Side-chain swaps in a minibinder against a GNAT family acetyltransferase

The target is an acetyltransferase of the GNAT family.

Target sequence: MTSEGFDWSDAPPSPEAYVALRAAAGLGPRTLEAARRALPAGLCTVTVHHGERLVAMGRVVGDGGCFVQIVDVAVEPACQGDGLGRAVVNRLIDWIETNLPACCHVSLVSSERAEPLYARVGFERCLGMDRYAGAARLSPVLE

Starting binder: SDNKSIEELKAEGLRLKEAMEQLYNENKDKLEAARQINEYTLEEQLEFIFSQYYEAYNLDDEEELREIVKVMELALGMMKRAAQ

Folding the sequences together gives this model.
Amino acid sequence: MTSEGFDWSDAPPSPEAYVALRAAAGLGPRTLEAARRALPAGLCTVTVHHGERLVAMGRVVGDGGCFVQIVDVAVEPACQGDGLGRAVVNRLIDWIETNLPACCHVSLVSSERAEPLYARVGFERCLGMDRYAGAARLSPVLE
Amino acid sequence: SDNKSIEELKAEGLRLKEAMEQLYNENKDKLEAARQINEYTLEEQLEFIFSQYYEAYNLDDEEELREIVKVMELALGMMKRAAQ
């Protein structure tokens, strides 16, 4: 698959497409209820479609002044290697530099594999700590 | 489609679950290796999706069932493309 035919948008994806893309891309799972709450609350959303299919996305969330975070950078596995992840991040950085005060702190939690991408756009490692609201790790319910 | 009854949604969800399980079992190494992010395995992600399906199924929550069946349809499509 080439990068030709990709449609870029600022509109958030549907909750269903969001949950499916996160699962396919290997990010931590999210319920539909969490997605319904989260998607309207972002500051900036970038989505990429091939036809009607969501194939990549990224978001900026936060207070819009002092603290924001890049989240949800995901590319459908069949489209990985096309440079979409880099292109999504570049658009998020462009938005941040255009729309936020220079003192605004921008953070993210990177995978080991993605670290060079973020380093190229100016991110540096820092000490971070994280957890889930309800548990140390999400677990499925057996059926 | 949008006009499916709750019973049709339940049946569709079961068919999608079986298709996703079969595709996963036949392509496990390839599907897991295709993902650049590894916070959770694809197997764990499928179990999470299936648990949401069964919760909606058991509560007869038609609206939630319709949405989770759509998630399953989209995820299966992504899996099929990744397995090619």

Every structure and outcome here is a computational prediction, and none comes from an experiment.

Trial 1 applies Q45W+L74W to the starting binder, the first parent, and predicted binding is far worse. W45 keeps the hydrogen bond to the backbone of target L27 and adds packing on target R22 and G28, while W74 trades target E16 for R53. Binder Y40 loses its hold on target L138, so the added bulk may displace useful contacts elsewhere.

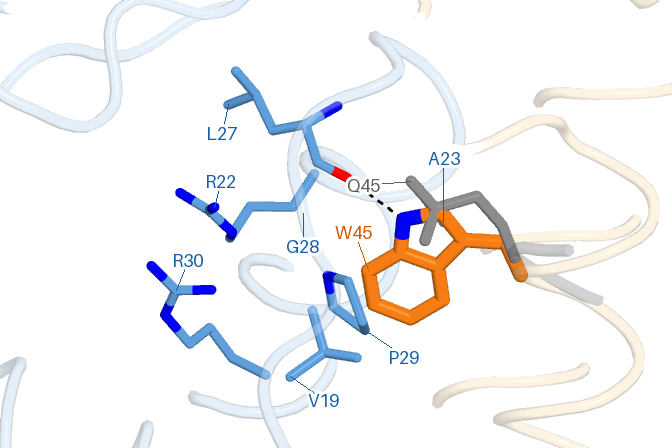
Q45W near target R22, A23 and L27 to P29, with the old side chain gray, the new one orange and the target's residues blue. The close-ups each come from a single predicted structure, whose polar contacts are dashed; only those that persist from model to model count as bonds in the text.

In trial 2, Q52F+L74D makes no real difference to predicted engagement. F52 gives up a hydrogen bond to the backbone of target L32 but packs on target R30 and T31, as binder F48 shifts toward target L138 and S139. D74 only grazes target E16 and A17, suggesting that leucine's packing there is dispensable or is compensated. The parent stays.

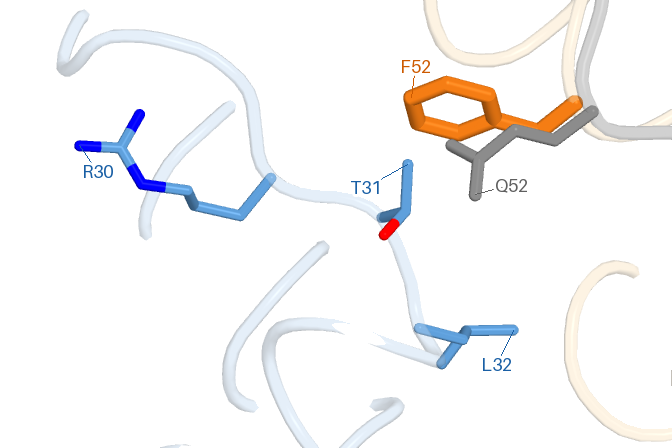
Q52F beside target R30, T31 and L32.

With N38I+Y54K+R81K in trial 3, the binder is expected to bind far worse, and no reliable pose emerges. In the parent, R81 forms a salt bridge with target E76, whereas N38 and Y54 make little or no contact. Lysine keeps the charge but lacks arginine's broad hydrogen-bonding group. That could matter, as could changes to the binder's own fold.

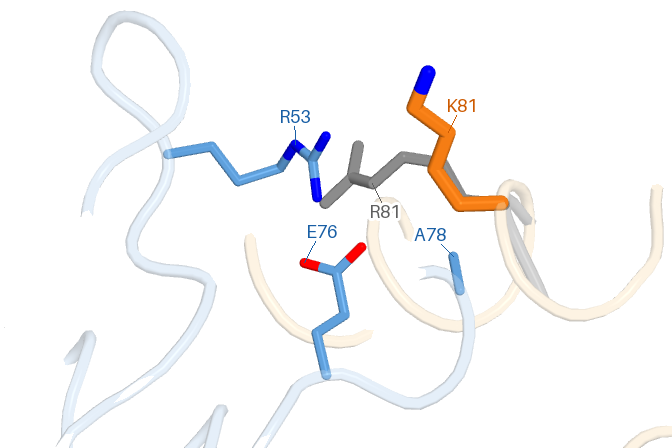
R81K near target R53, E76 and A78.

Trial 4, I37V+V71P, underperforms the parent in the prediction. V37 still packs on target G26 and L27 and adds S111. P71, however, loses target V19 and A20, part of the nonpolar patch that valine covers. Proline also tends to disrupt helices, making this swap in the third helix the likelier cause.

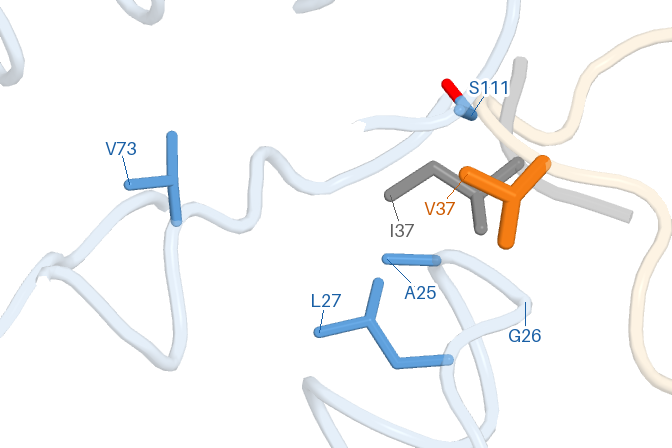
I37V among target A25, G26, L27, V73 and S111.

Modelled binding after A34Q+V71N in trial 5 is far weaker than the parent's. Q34, like alanine, scarcely reaches target P77 and Q80. The polar N71 keeps only target E16, letting go of V19, A20 and L32. Together with the proline result, this suggests that the patch needs a nonpolar side chain that sits well in a helix.

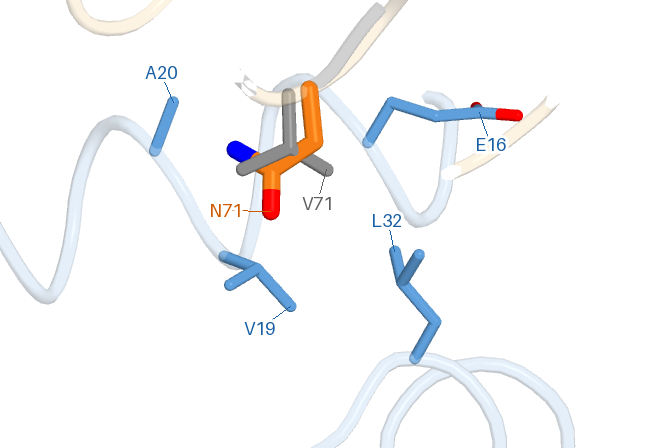
V71N facing target E16, V19, A20 and L32.

The predicted outcome of trial 6, I68M+L74M, is essentially no change, and the parent stays. M68 packs on target L32 and M74 on target E16 and A17, just as the original residues do. Flexible, nonpolar methionine seems an adequate substitute at both sites.

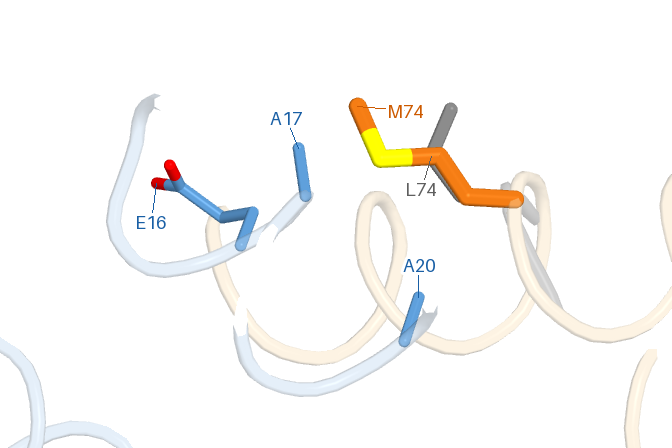
L74M beside target E16, A17 and A20.

Trial 7 introduces N38L+L74K, and the binder is predicted to bind far worse, with no dependable pose. Lysine might seem a good partner for target E16, which L74 touches, but no benefit appears. Since position 74 has accepted both aspartate and methionine, suspicion also falls on binder position 38, where a branched hydrocarbon again accompanies a lost pose.

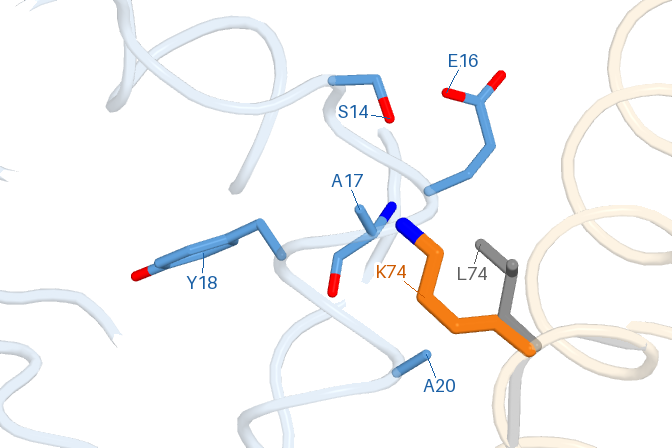
L74K, laid onto the parent's pose, near target S14, E16, A17 and A20.

In trial 8, R35L+E39V falls far below the parent in the prediction and cannot be placed with confidence. Leucine cannot make the side-chain hydrogen bonds from binder R35 to the backbone of target A23 and A24. Binder E39 bonds to target R137 through its own backbone, so valine could instead act by altering the loop's shape.

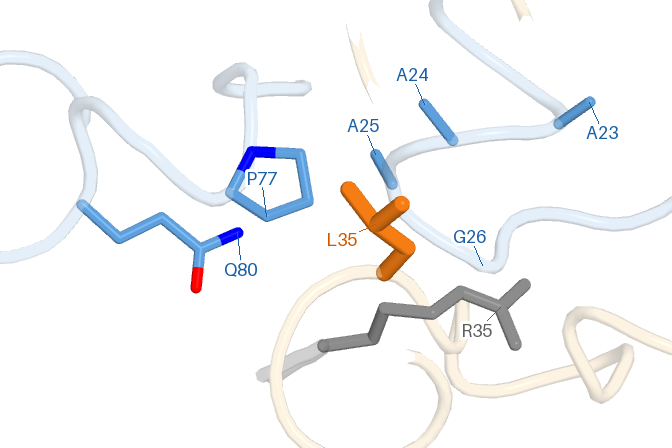
R35L, laid onto the parent's pose, near target A23 to G26, P77 and Q80.

Predicted binding after E64F+E67N+M78R in trial 9 is far poorer, again without a trustworthy pose. The swaps remove both acids that pair with target R36, and put a charge where methionine packs on target A20, L21 and A24. Either change could be costly, and the trial does not separate them.

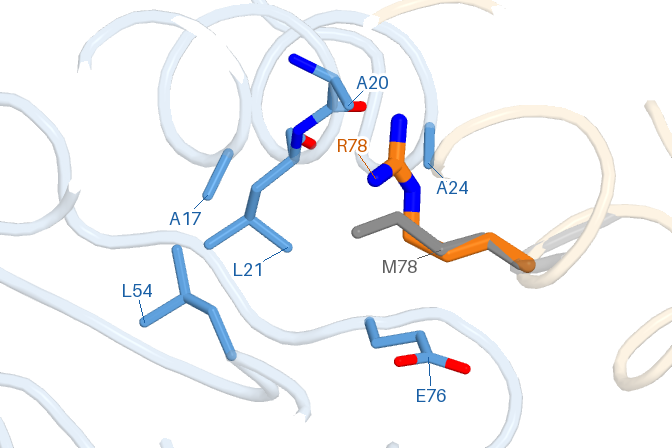
M78R, laid onto the parent's pose, near target A20, L21, A24 and E76.

For trial 10, F48N+I68V, the computed outcome is a loss. The ring of F48 covers target P29, R30 and T31, but asparagine reaches only P29. The shorter V68 also draws back from target L32. Both swaps shrink the packed surface, which probably explains the decline.

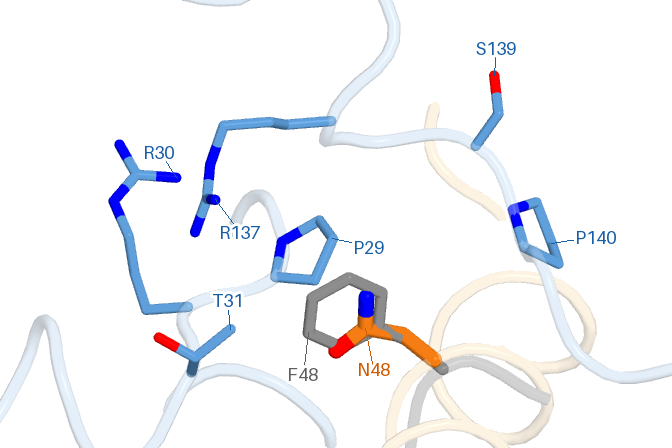
F48N near target P29 to T31, S139 and P140.

With R81D+A82N in trial 11, the binder is expected to bind far worse. D81 gains a salt bridge with target R53 but now faces the like charge of target E76, reversing arginine's arrangement. N82 adds packing on target P77 and a hydrogen bond to the backbone of target A78. These gains do not rescue the design, hinting that E76 is the more valuable partner.

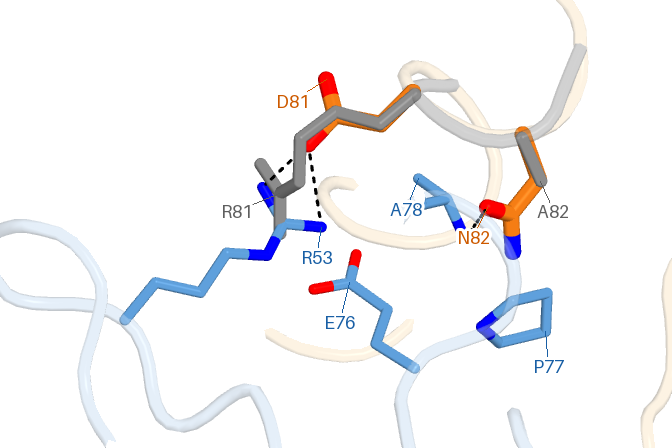
R81D+A82N near target R53, E76, P77 and A78.

Trial 12, Y40S+Q45M, performs like the parent in the prediction and is not kept. Serine gives up tyrosine's packing on target G28, P29, R137 and L138, and binder E39 and E44 lose their bonds to target R137. In exchange, S40 forms a backbone hydrogen bond with target G26, and M45 adds target G28 while losing the bond to L27. The contacts do not fully explain why so much loss is tolerated.

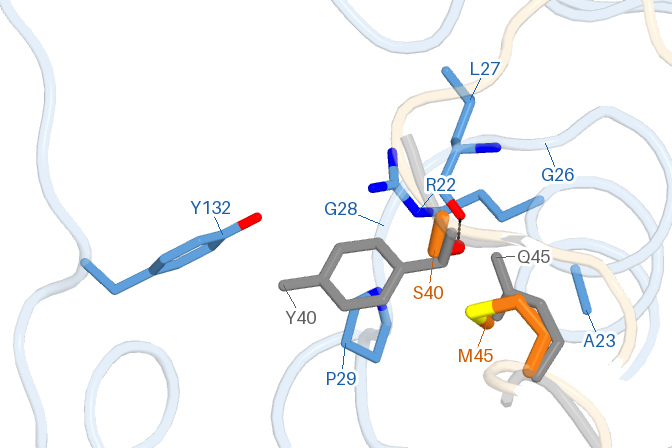
Y40S+Q45M near target A23, G26 to P29 and Y132.

Modelled binding after I37Y+E67D in trial 13 is better, and this design becomes the parent. Isoleucine touches only target G26 and L27. Tyrosine extends that packing to target A25, V73 and S111 and hydrogen-bonds to the backbones of A25 and V73. Binder Q36 also gains bonds to the backbones of target A25 and V75, although binder R35 loses its bonds to target A23 and A24. D67 keeps glutamate's contacts, including the salt bridge with target R36, so the better-seated loop is the likelier source of the gain.

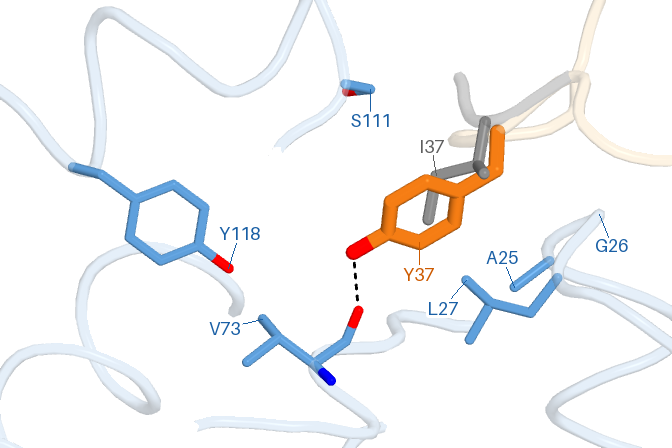
I37Y among target A25, G26, L27, V73 and S111.

In trial 14, Q36H+E44T+R81E brings a large predicted loss and no credible pose. Histidine replaces the amide that bonds to the backbone of target V73 and V75. Threonine cannot keep the salt bridge with target R137, and E81 would put an acid beside target E76. Any of these may contribute.

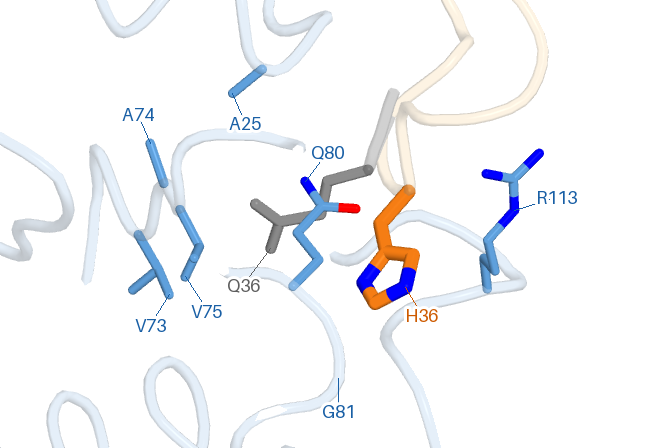
Q36H near target A25, V73, V75 and Q80.

With Q36W+E47V+A82F in trial 15, the binder is expected to bind far worse. W36 packs on target Q80 but makes none of glutamine's hydrogen bonds, and its neighbor Y37 loses target V73. V47 leaves target P140, while F82 gains target P77. The loop plausibly needs a slim, polar side chain at 36 to stay seated.

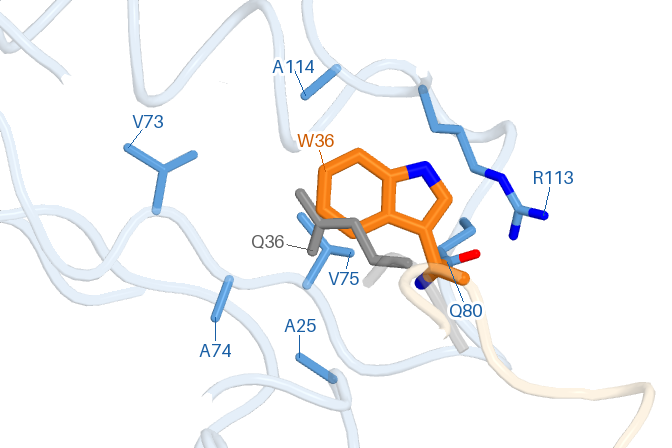
Q36W near target A25, V73, V75 and Q80.

Trial 16, Y40H+L74E, does worse than the parent in the prediction. H40 keeps target G28 and P29 but loses R137 and L138, and binder E39 and E44 again release target R137. E74 retains target A17 but leaves the like-charged E16. Serine at 40 and aspartate at 74 were tolerated in other combinations, so neither lost size nor added charge is a sufficient explanation.

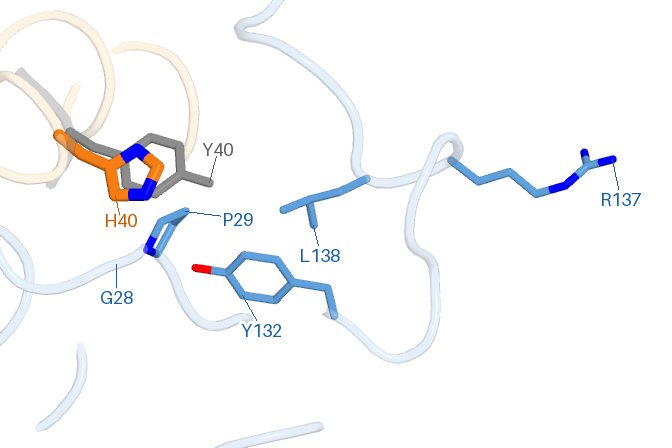
Y40H near target G28, P29, Y132, R137 and L138.

Predicted binding after A33S+Q45E in trial 17 is better, and both swaps carry forward. S33 merely brushes target R113. E45 keeps its packing on target A23 and P29, adds G28, and moves its hydrogen bond from the backbone of target L27 to that of G28, a sensible partner for a carboxylate. Binder R35 also regains its bonds to target A23 and A24, which may help.

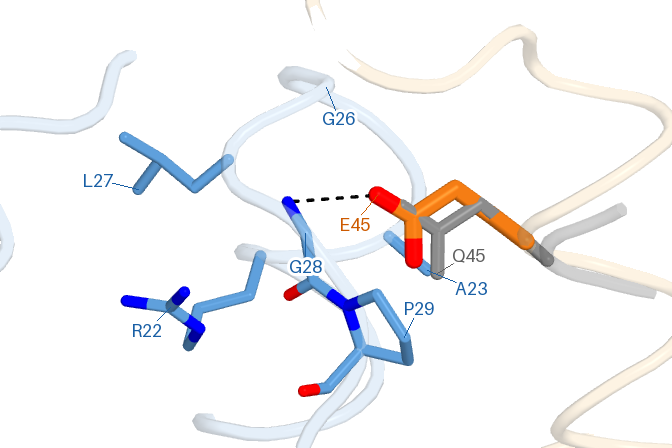
Q45E beside target R22, A23 and G26 to P29.

The computed outcome of N38P+E39D+E45N in trial 18 is an improvement, giving a new parent. P38 has no steady target contact, D39 keeps the backbone bond to target R137, and N45 packs on target A23 and G28 without glutamate's hydrogen bond. Binder A34, R35 and Q36 gain packing on target P77, G26 and L27, respectively, while R35 loses its hydrogen bonds. Proline may stiffen the loop in a useful shape, but no swap is tested alone.

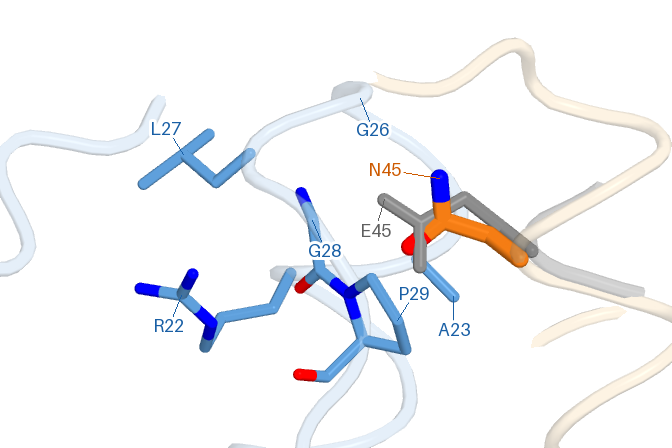
E45N beside target R22, A23 and G26 to P29.

Trial 19, F48Y+I68L, underperforms the parent in the prediction. Y48 keeps phenylalanine's packing on target P29, T31, S139 and P140 and adds R30, while L68 still touches target L32. The contacts offer no clear reason for the loss.

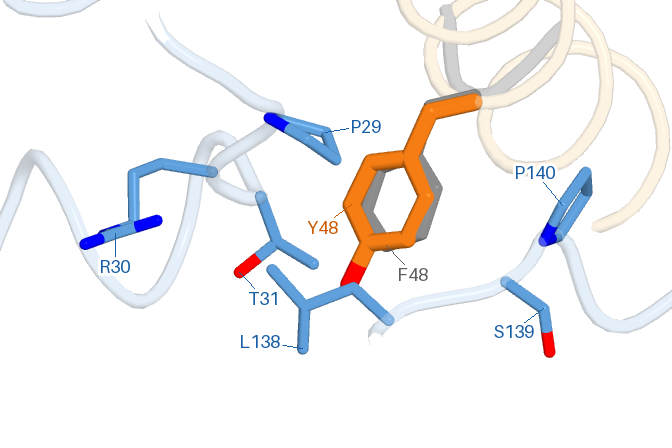
F48Y near target P29 to T31 and L138 to P140.

The best design is that of trial 18, carrying A33S+I37Y+N38P+E39D+Q45N+E67D. It is predicted to bind far better than the starting binder, with a confidently modelled interface.

Final binder: SDNKSIEELKAEGLRLKEAMEQLYNENKDKLESARQYPDYTLEENLEFIFSQYYEAYNLDDEEELRDIVKVMELALGMMKRAAQ

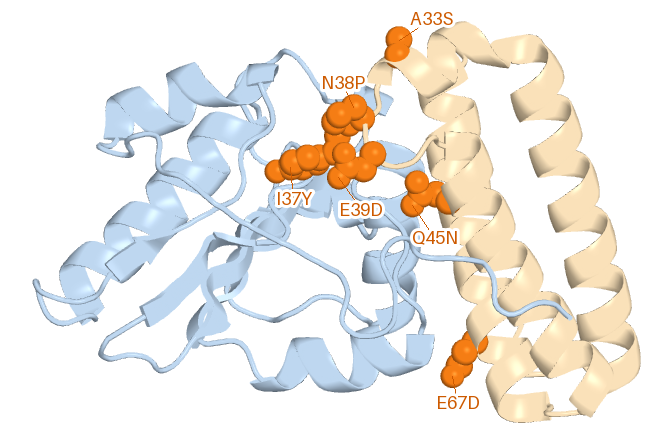
The final complex, with the target pale blue, the binder pale orange and the side chains that differ from the start as orange spheres.

The predictions favor a binder whose loop lies closely along target A25 to P29. Binder Q36 supplies a slim amide for the backbone of target V73 and V75. Binder Y37 supplies a ring with a hydroxyl, in the final model packing on target L27, S110 and S111 and bonding to the backbone of V109. Proline at 38, aspartate at 39 and a modest polar residue at 45 suit this arrangement. Y40 covers target P29 and L138, though it may be replaceable.

On the binder's helices, the models favor phenylalanine at 48 against target P29 and T31, and nonpolar I68, V71 and M78 against target L32, V19, A20 and L21. They retain acids at 64 and 67 for target R36, E44 for target R137, and R81 for target E76. Binder position 74 appears less demanding.

The swaps to avoid, all judged in combination with others, are large rings at 36, branched hydrocarbons at 38, proline or a polar residue at 71, and replacements for R81. Extra contacts alone do not reliably improve predicted binding.